User: The target is bacterial holo-[acyl-carrier-protein] synthase.

Target sequence: MVYGTGIDIVEIQRIAEVWQRRGQRFLDRVYTPYEQSRCLQGAPGVQLERLAAHFAAKEAVMKALGTGLRQGVRWRDIEIRHHPSGQPYVSLTGPTRELARSRGIGTIHVSLSHGRMYAVASAIALLDPEAAAGDAR

Starting binder sequence: MSASAERDLFLLDALGIPDKEFAKIFREYAKKYGFSREELEELADYFSDKPEVQKAIKELLNQ

Predicted complex (target, then binder):
Amino acid sequence: MVYGTGIDIVEIQRIAEVWQRRGQRFLDRVYTPYEQSRCLQGAPGVQLERLAAHFAAKEAVMKALGTGLRQGVRWRDIEIRHHPSGQPYVSLTGPTRELARSRGIGTIHVSLSHGRMYAVASAIALLDPEAAAGDAR
Amino acid sequence: MSASAERDLFLLDALGIPDKEFAKIFREYAKKYGFSREELEELADYFSDKPEVQKAIKELLNQ
Repeated sequence: MVYGTGIDIVEIQRIAEVWQRRGQRFLDRVYTPYEQSRCLQGAPGVQLERLAAHFAAKEAVMKALGTGLRQGVRWRDIEIRHHPSGQPYVSLTGPTRELARSRGIGTIHVSLSHGRMYAVASAIALLDPEAAAGDAR
Repeated sequence: MSASAERDLFLLDALGIPDKEFAKIFREYAKKYGFSREELEELADYFSDKPEVQKAIKELLNQ
């Protein structure tokens, strides 16, 4: 059962401009240490693509949680991690994890992509099978 | 459409609009979305170079 979905698109150049203006403060506000270590590898252009894609993914997850805009959801509570295969997955922490649990949300799936100018991400939040089955009974 | 007020604020900040105009938008977002005390303190650090935003946050924190 799908609890909610979200999608976000962001210009890579706009992420470059935010990073240029705020530097480490932007990175620390939005990205976890794990995400920074992963995104900041390679050439500057690849770094920007990854930062923009992860930015879009976090926003897509926030939309999929369907919170009505503000209920203590923080950027760094939504960590986009990667399996050894490179497949992204969502790890929630802190108040955001507790919010998701209180709503009966189980797994959140994400997909990230980018072209030359834009990064896009989608998220699908699934109901915990126990929560969905319980209501249906 | 954006679920996160901070997404809009970060992107607007990068456009370099005047501090007073940005602070007006910041106040509107704070009223609409309801930033927590912890979020306001973090945003005060993030926007430390914007005097009108600092003023707005101080007022919100005193409520």

Model: All structures and binding effects discussed here are computed, not measured.

User: Is Y33F in the binder predicted to reduce its hold on the target?

Model: No, the predicted hold is about the same, so the starting design remains the reference. Position 33, in helix 2, only grazes the target's R70 with either ring, which suggests the hydroxyl contributes little. Elsewhere, the binder's L11 loses a backbone hydrogen bond to the target's R14 at no evident cost.

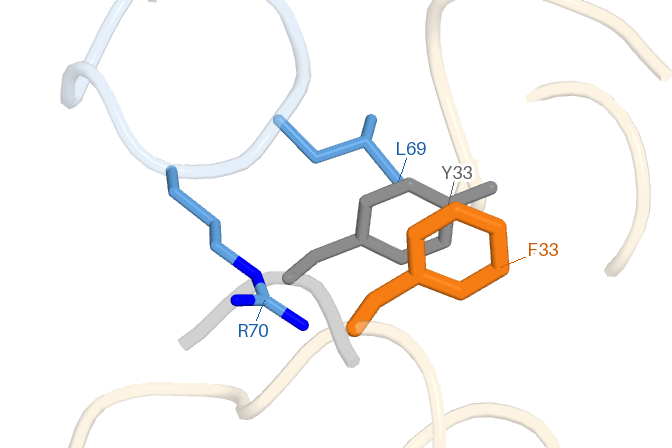
Y33F near the target's L69 and R70, with the old side chain gray, the new one orange and target residues blue. Each close-up shows one of several predicted models, with close polar atoms joined by dashes; a bond that most other predictions lack is treated as absent in the text.

User: Does Y46W improve predicted binding, or is it a liability?

Model: Neither; it is computed to be neutral and is not kept. Y46, in helix 3, lies against the target's R22, R25, F26 and R29, and its backbone hydrogen-bonds to R22. Tryptophan preserves all of this, probably because either broad ring suits a patch of arginines around a phenylalanine. Helix 1 contacts change somewhat, including loss of the salt bridge from the binder's D13 to the target's R21.

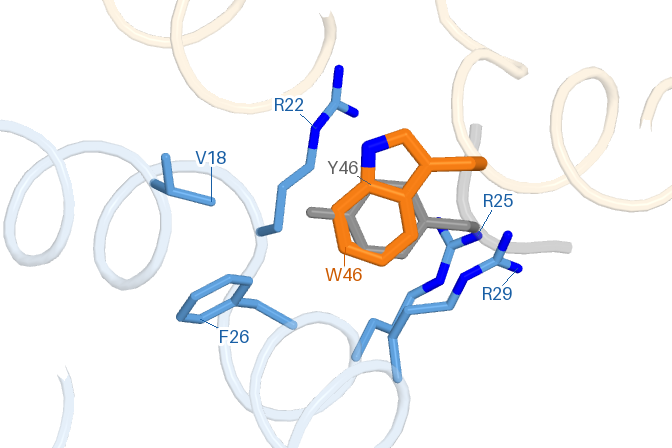
Y46W with the target's R22, R25, F26 and R29.

User: Could D13N boost modelled binding?

Model: No, it likely reduces binding greatly. D13, in helix 1, forms salt bridges with the target's R21 and R22, and its backbone hydrogen-bonds to R21. The mutant cannot be placed reliably, so its contacts are unknown. Asparagine is similar in size but neutral, which points to the negative charge as the important feature.

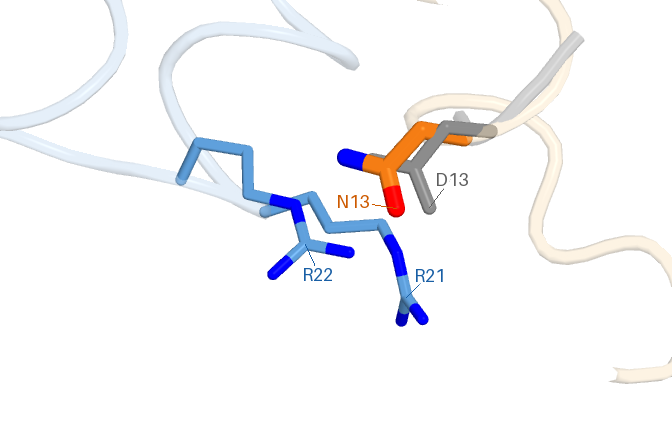
D13N, laid onto the reference pose, beside the target's R21 and R22.

User: Should the A14V mutant be expected to bind worse than the reference?

Model: Yes, it is predicted to bind worse. A14, in helix 1, nestles against the target's E17 and V18. With valine, no dependable binding pose emerges. The branched side chain may crowd that spot, and valine is also less favorable in a helix than alanine.

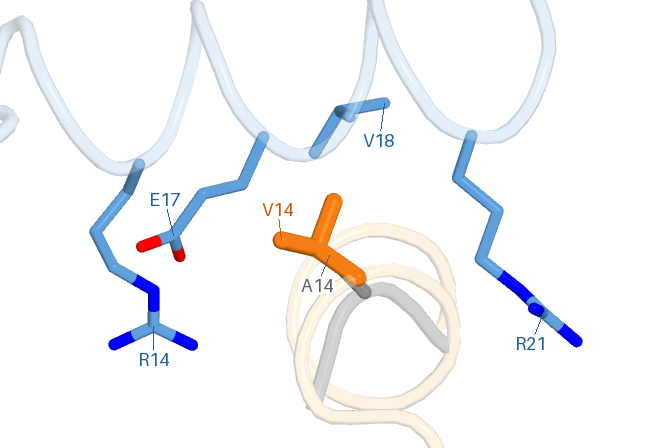
A14V, laid onto the reference pose, near the target's R14, E17, V18 and R21.

User: Does the L11A mutant lose predicted affinity?

Model: Yes, the predicted loss is large. L11, also in helix 1, rests against the target's R14 and hydrogen-bonds to it through the backbone. The mutant's placement is uncertain, but alanine is probably too short to cover the nonpolar part of that arginine.

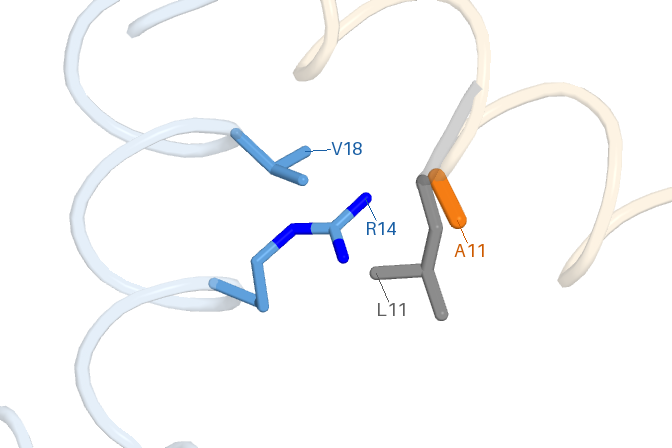
L11A, laid onto the reference pose, with the target's R14 and V18.

User: Does E6W reduce the binder's computed hold?

Model: Yes, the computed hold is reduced. E6, in helix 1, makes a salt bridge with the target's R29 and both touches and hydrogen-bonds to its W75. The mutant has no trustworthy pose. Tryptophan cannot supply the charge or accept hydrogen bonds as a carboxylate does, which plausibly explains the loss.

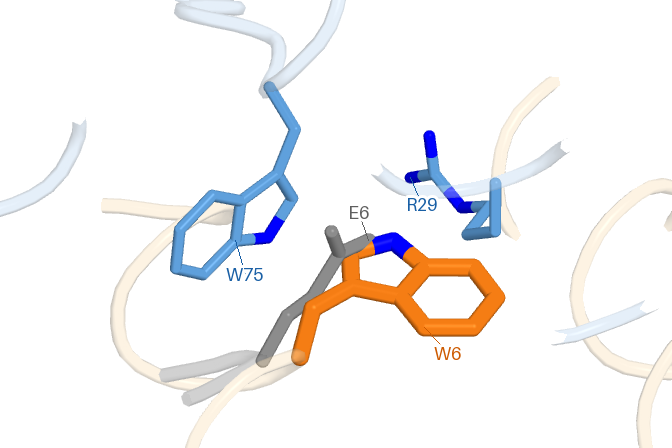
E6W beside the target's R29 and W75.

User: Is Y46D an improvement or a liability in the predictions?

Model: It is predicted to be a serious liability, and the mutant's position on the target is unresolved. An acid might seem suited to the target's R22, R25 and R29, but aspartate removes the ring that spans them and F26. Since tryptophan is tolerated, this site appears to need broad aromatic surface more than charge.

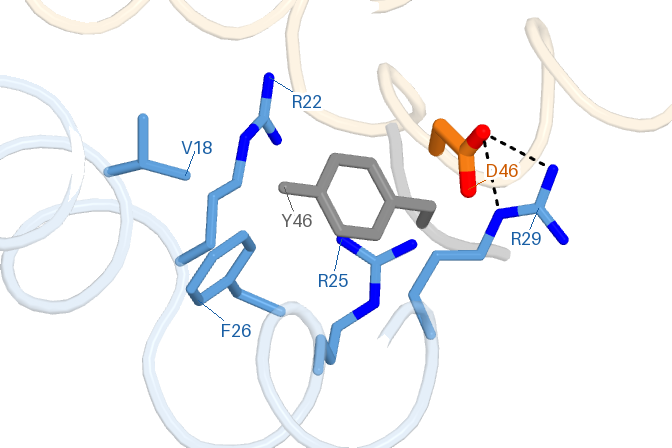
Y46D with the target's R22, R25, F26 and R29.

User: Could D45Q strengthen predicted binding?

Model: No, binding likely stays level, and the substitution is not kept. D45, in helix 3, hydrogen-bonds to the target's R25 through its backbone, and glutamine does the same. A main-chain contact can survive a change of side chain, which may explain the tolerance.

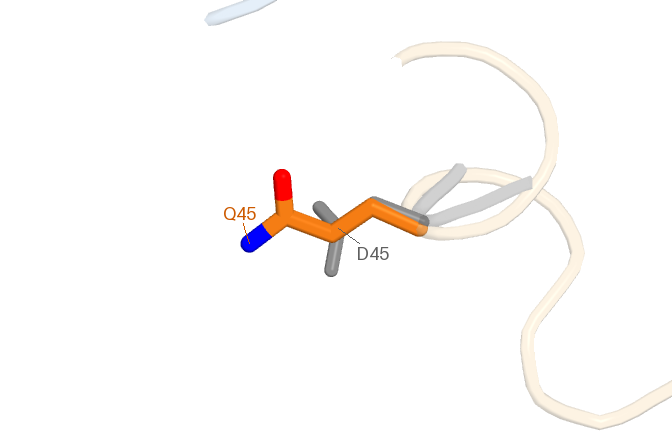
D45Q, with no target residue close enough to be drawn.

User: Is the L15S mutant expected to bind worse than the reference?

Model: No, it should bind far better according to the predictions, and it becomes the reference. L15, in helix 1, leans on the target's R14, whereas serine hardly reaches it. The binder's S2 and A3 also lose hydrogen bonds to the target's E59, and A3 loses contact with its K63. These losses do not explain the gain. Possibly the smaller residue lets the helix settle more comfortably.

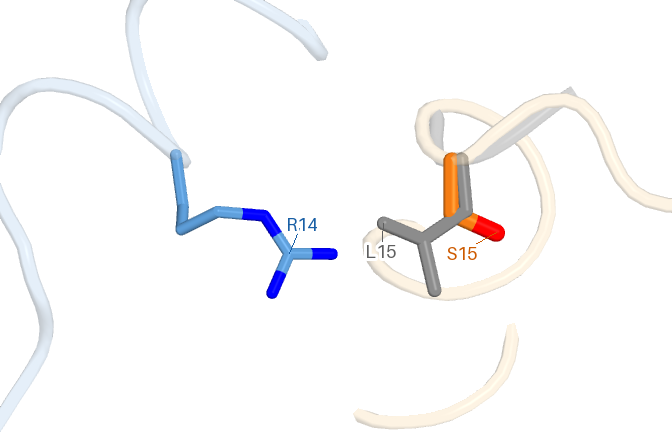
L15S next to the target's R14.

User: On this new reference, does Y46F cost predicted affinity?

Model: Yes, predicted affinity is lost. Phenylalanine still meets the target's R22, R25 and F26, but gives up the R29 contact and the backbone hydrogen bond to R22. The binder's F10 and F47 gain contact with the target's F26 and R22 respectively, while its S4 loses a backbone hydrogen bond to the target's E59. Tyrosine and tryptophan both reach R29, so a longer aromatic side chain with a polar group may fit best.

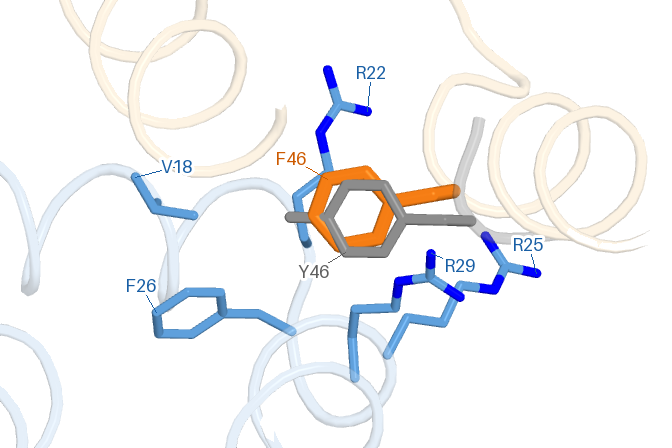
Y46F with the target's R22, R25, F26 and R29.

User: Does E42T weaken the modelled hold?

Model: Yes, the modelled hold is weaker. E42, in helix 3, forms salt bridges with the target's R29 and R74. Threonine touches R29 but, being short and neutral, makes neither bridge. Those lost charge pairs are the likely cause.

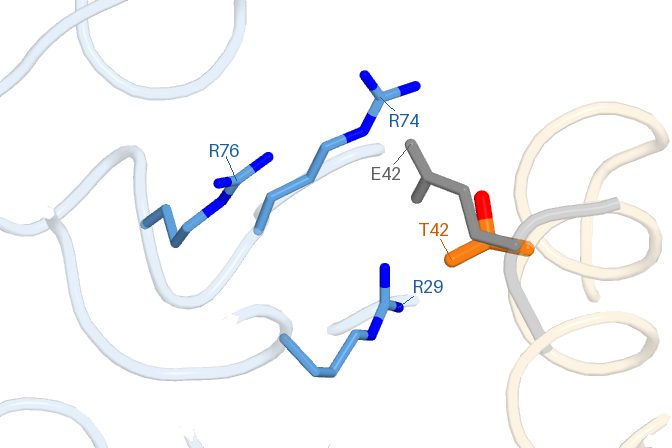
E42T near the target's R29, R74 and R76.

User: Does S4D help or harm computed binding?

Model: It harms computed binding severely. In the reference, S4, in the loop before helix 1, hydrogen-bonds to the target's E59 through both backbone and side chain. Aspartate makes no lasting target contact, and the binder adopts a different pose. Repulsion between the two carboxylates is a reasonable explanation.

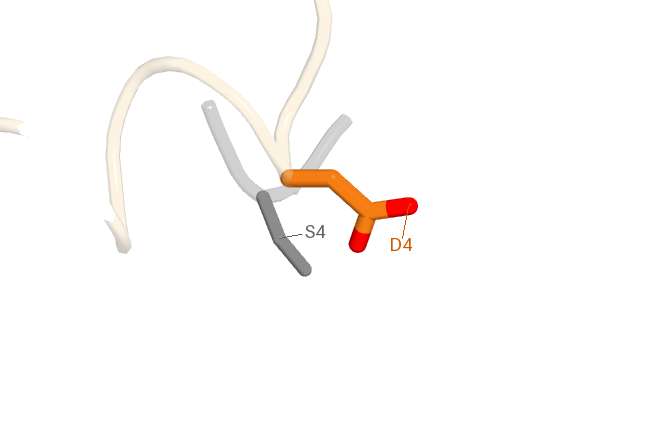
S4D, with the reference binder laid onto the new pose and no target residue close enough to be drawn.

User: Could L11Y boost predicted binding?

Model: Yes, it likely boosts binding, and it joins L15S in the reference. Tyrosine loses leucine's backbone hydrogen bond to the target's R14, but stays against that residue and extends to V18. The binder's R7 trades contact with the target's W75 for a salt bridge to its E59, and the binder's F10 gains contact with the target's F26. Together with L11A, this suggests that position 11 benefits from a large side chain covering more of the target helix.

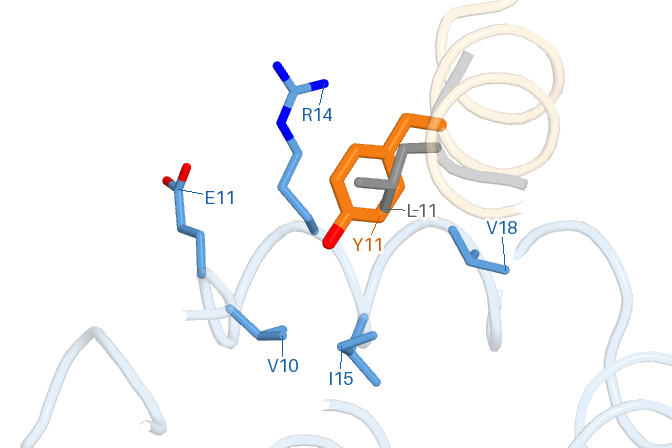
L11Y among the target's V10, R14, I15 and V18.

User: Should F10Y bind worse than the reference in the predictions?

Model: Yes, it is predicted to bind far worse. F10, in helix 1, sits in a largely nonpolar pocket formed by the target's V18, F26, R29, V30, F55 and W75. Tyrosine hydrogen-bonds to R29 and W75 but loses close packing with R29, V30 and F55. The binder's Y46 also loses the target's F26, and new contacts from the binder's D13, E42 and Y46 do not compensate. The hydroxyl seems to keep the ring from seating fully.

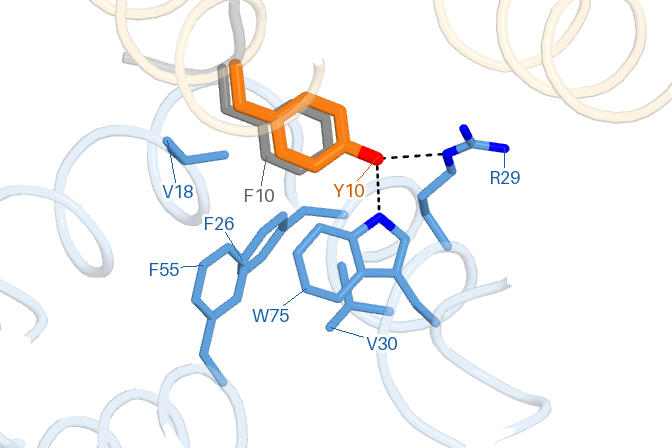
F10Y with the target's V18, F26, R29, V30, F55 and W75.

User: Does the E39I mutant lose computed affinity?

Model: No, it gains computed affinity, so E39I is carried forward with L11Y and L15S. E39, in helix 3, only skims the target's L69 and R70, and isoleucine is similarly marginal near R29 and R74. The binder's R7 and E38 lose salt bridges to the target's E59 and R74 respectively. The contacts leave this improvement unexplained.

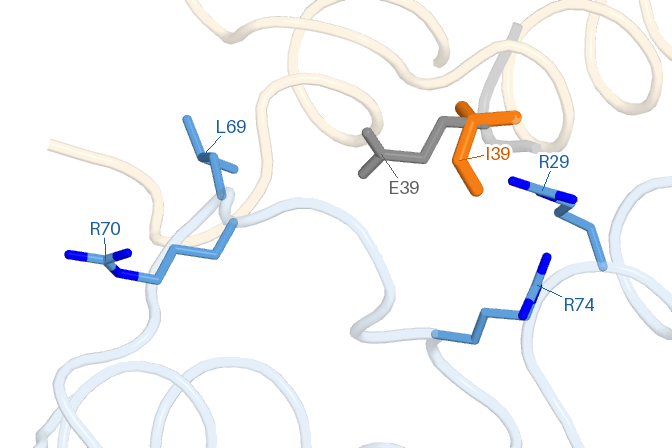
E39I near the target's R29, L69, R70 and R74.

User: Is E28K predicted to loosen the binder's hold?

Model: No, the predicted hold is essentially unaffected, and the reference stands. Position 28, in helix 2, has no persistent target contact with either residue, which probably makes the charge reversal harmless. The binder's S4 gains a hydrogen bond to the target's E59 without evident benefit.

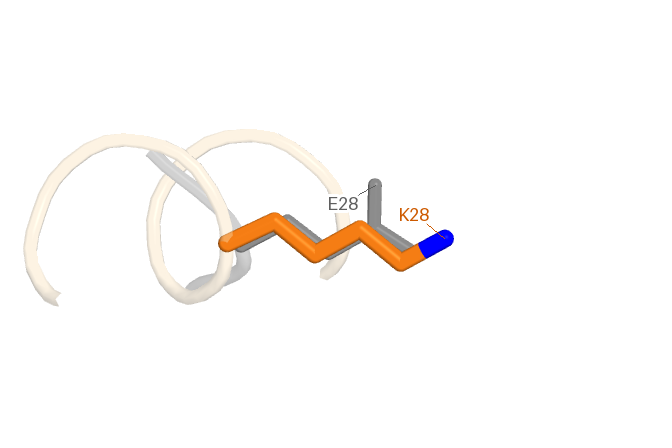
E28K, with no target residue close enough to be drawn.

User: Does S36P improve modelled binding, or is it a liability?

Model: Neither; it is modelled as neutral and is not adopted. S36, in the loop before helix 3, makes no consistent target contact. Proline brushes the target's L69, R70 and G72, apparently too lightly to matter.

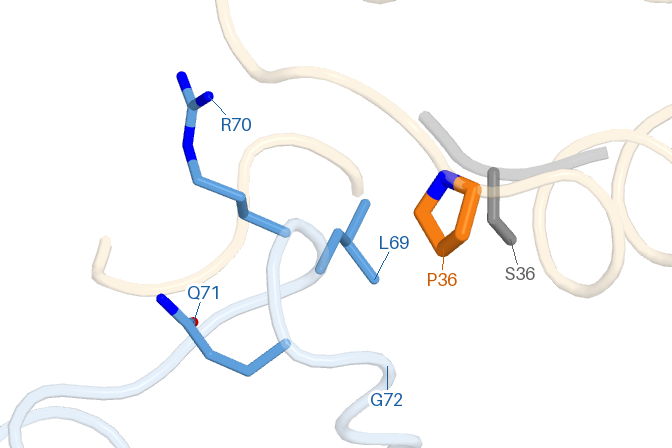
S36P near the target's L69, R70, Q71 and G72.

User: Could Q63E raise predicted affinity?

Model: No, binding likely stays level, and the reference is unchanged. This is the binder's C-terminal residue, and neither glutamine nor glutamate engages the target, so the added charge presumably has no partner. The binder's I39 moves into closer contact with the target's R74, with no clear effect.

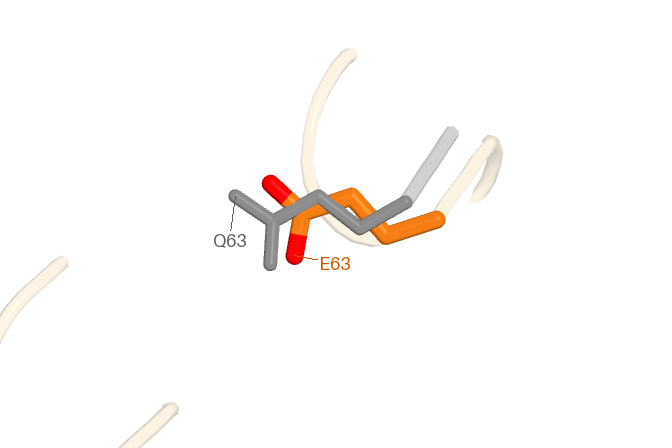
Q63E, with no target residue close enough to be drawn.

User: Which design is best overall?

Model: The L11Y/L15S/E39I mutant, which is predicted to bind far better than the starting design and has a confidently modelled interface.

Its sequence: MSASAERDLFYLDASGIPDKEFAKIFREYAKKYGFSREILEELADYFSDKPEVQKAIKELLNQ

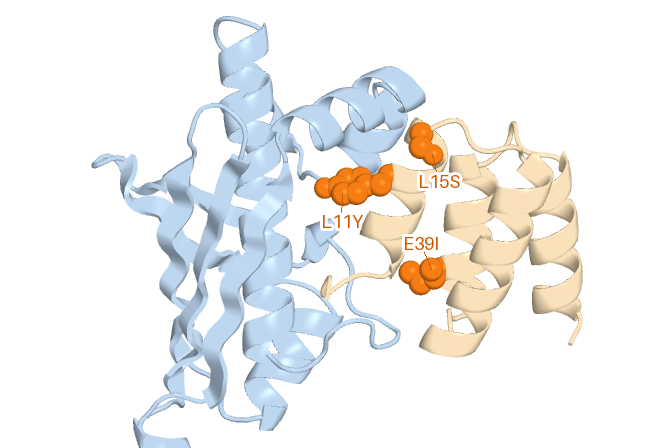
The whole final complex, with the target pale blue, the binder pale orange and the side chains that differ from the start as orange spheres.

User: What does this target want from a binder?

Model: The predictions favor nonpolar and aromatic anchors on helices 1 and 3, flanked by acids that pair with target arginines. The binder's F10 fills the pocket lined by the target's F26, V30, F55 and W75. Position 11 does best with a large side chain, tyrosine, over the target's R14 and V18. Position 46 takes tyrosine or tryptophan across the target's R22, R25, F26 and R29.

Around these anchors, the predictions favor the binder's E6, D13 and E42, which pair with the target's R29, its R21 and R22, and its R29 and R74 respectively. The binder's R7 keeps a salt bridge to the target's D8, though no mutant tests it. Small residues suit binder positions 4, 14 and 15, and isoleucine is preferred at 39, although the gains at 15 and 39 lack a clear contact explanation. Binder positions 28, 33, 36, 45 and 63 tolerate the substitutions tried.

The predictions argue against adding a hydroxyl at binder position 10, shrinking 11 or 46, putting valine at 14, neutralizing 6, 13 or 42, or placing an acid at 4 beside the target's E59.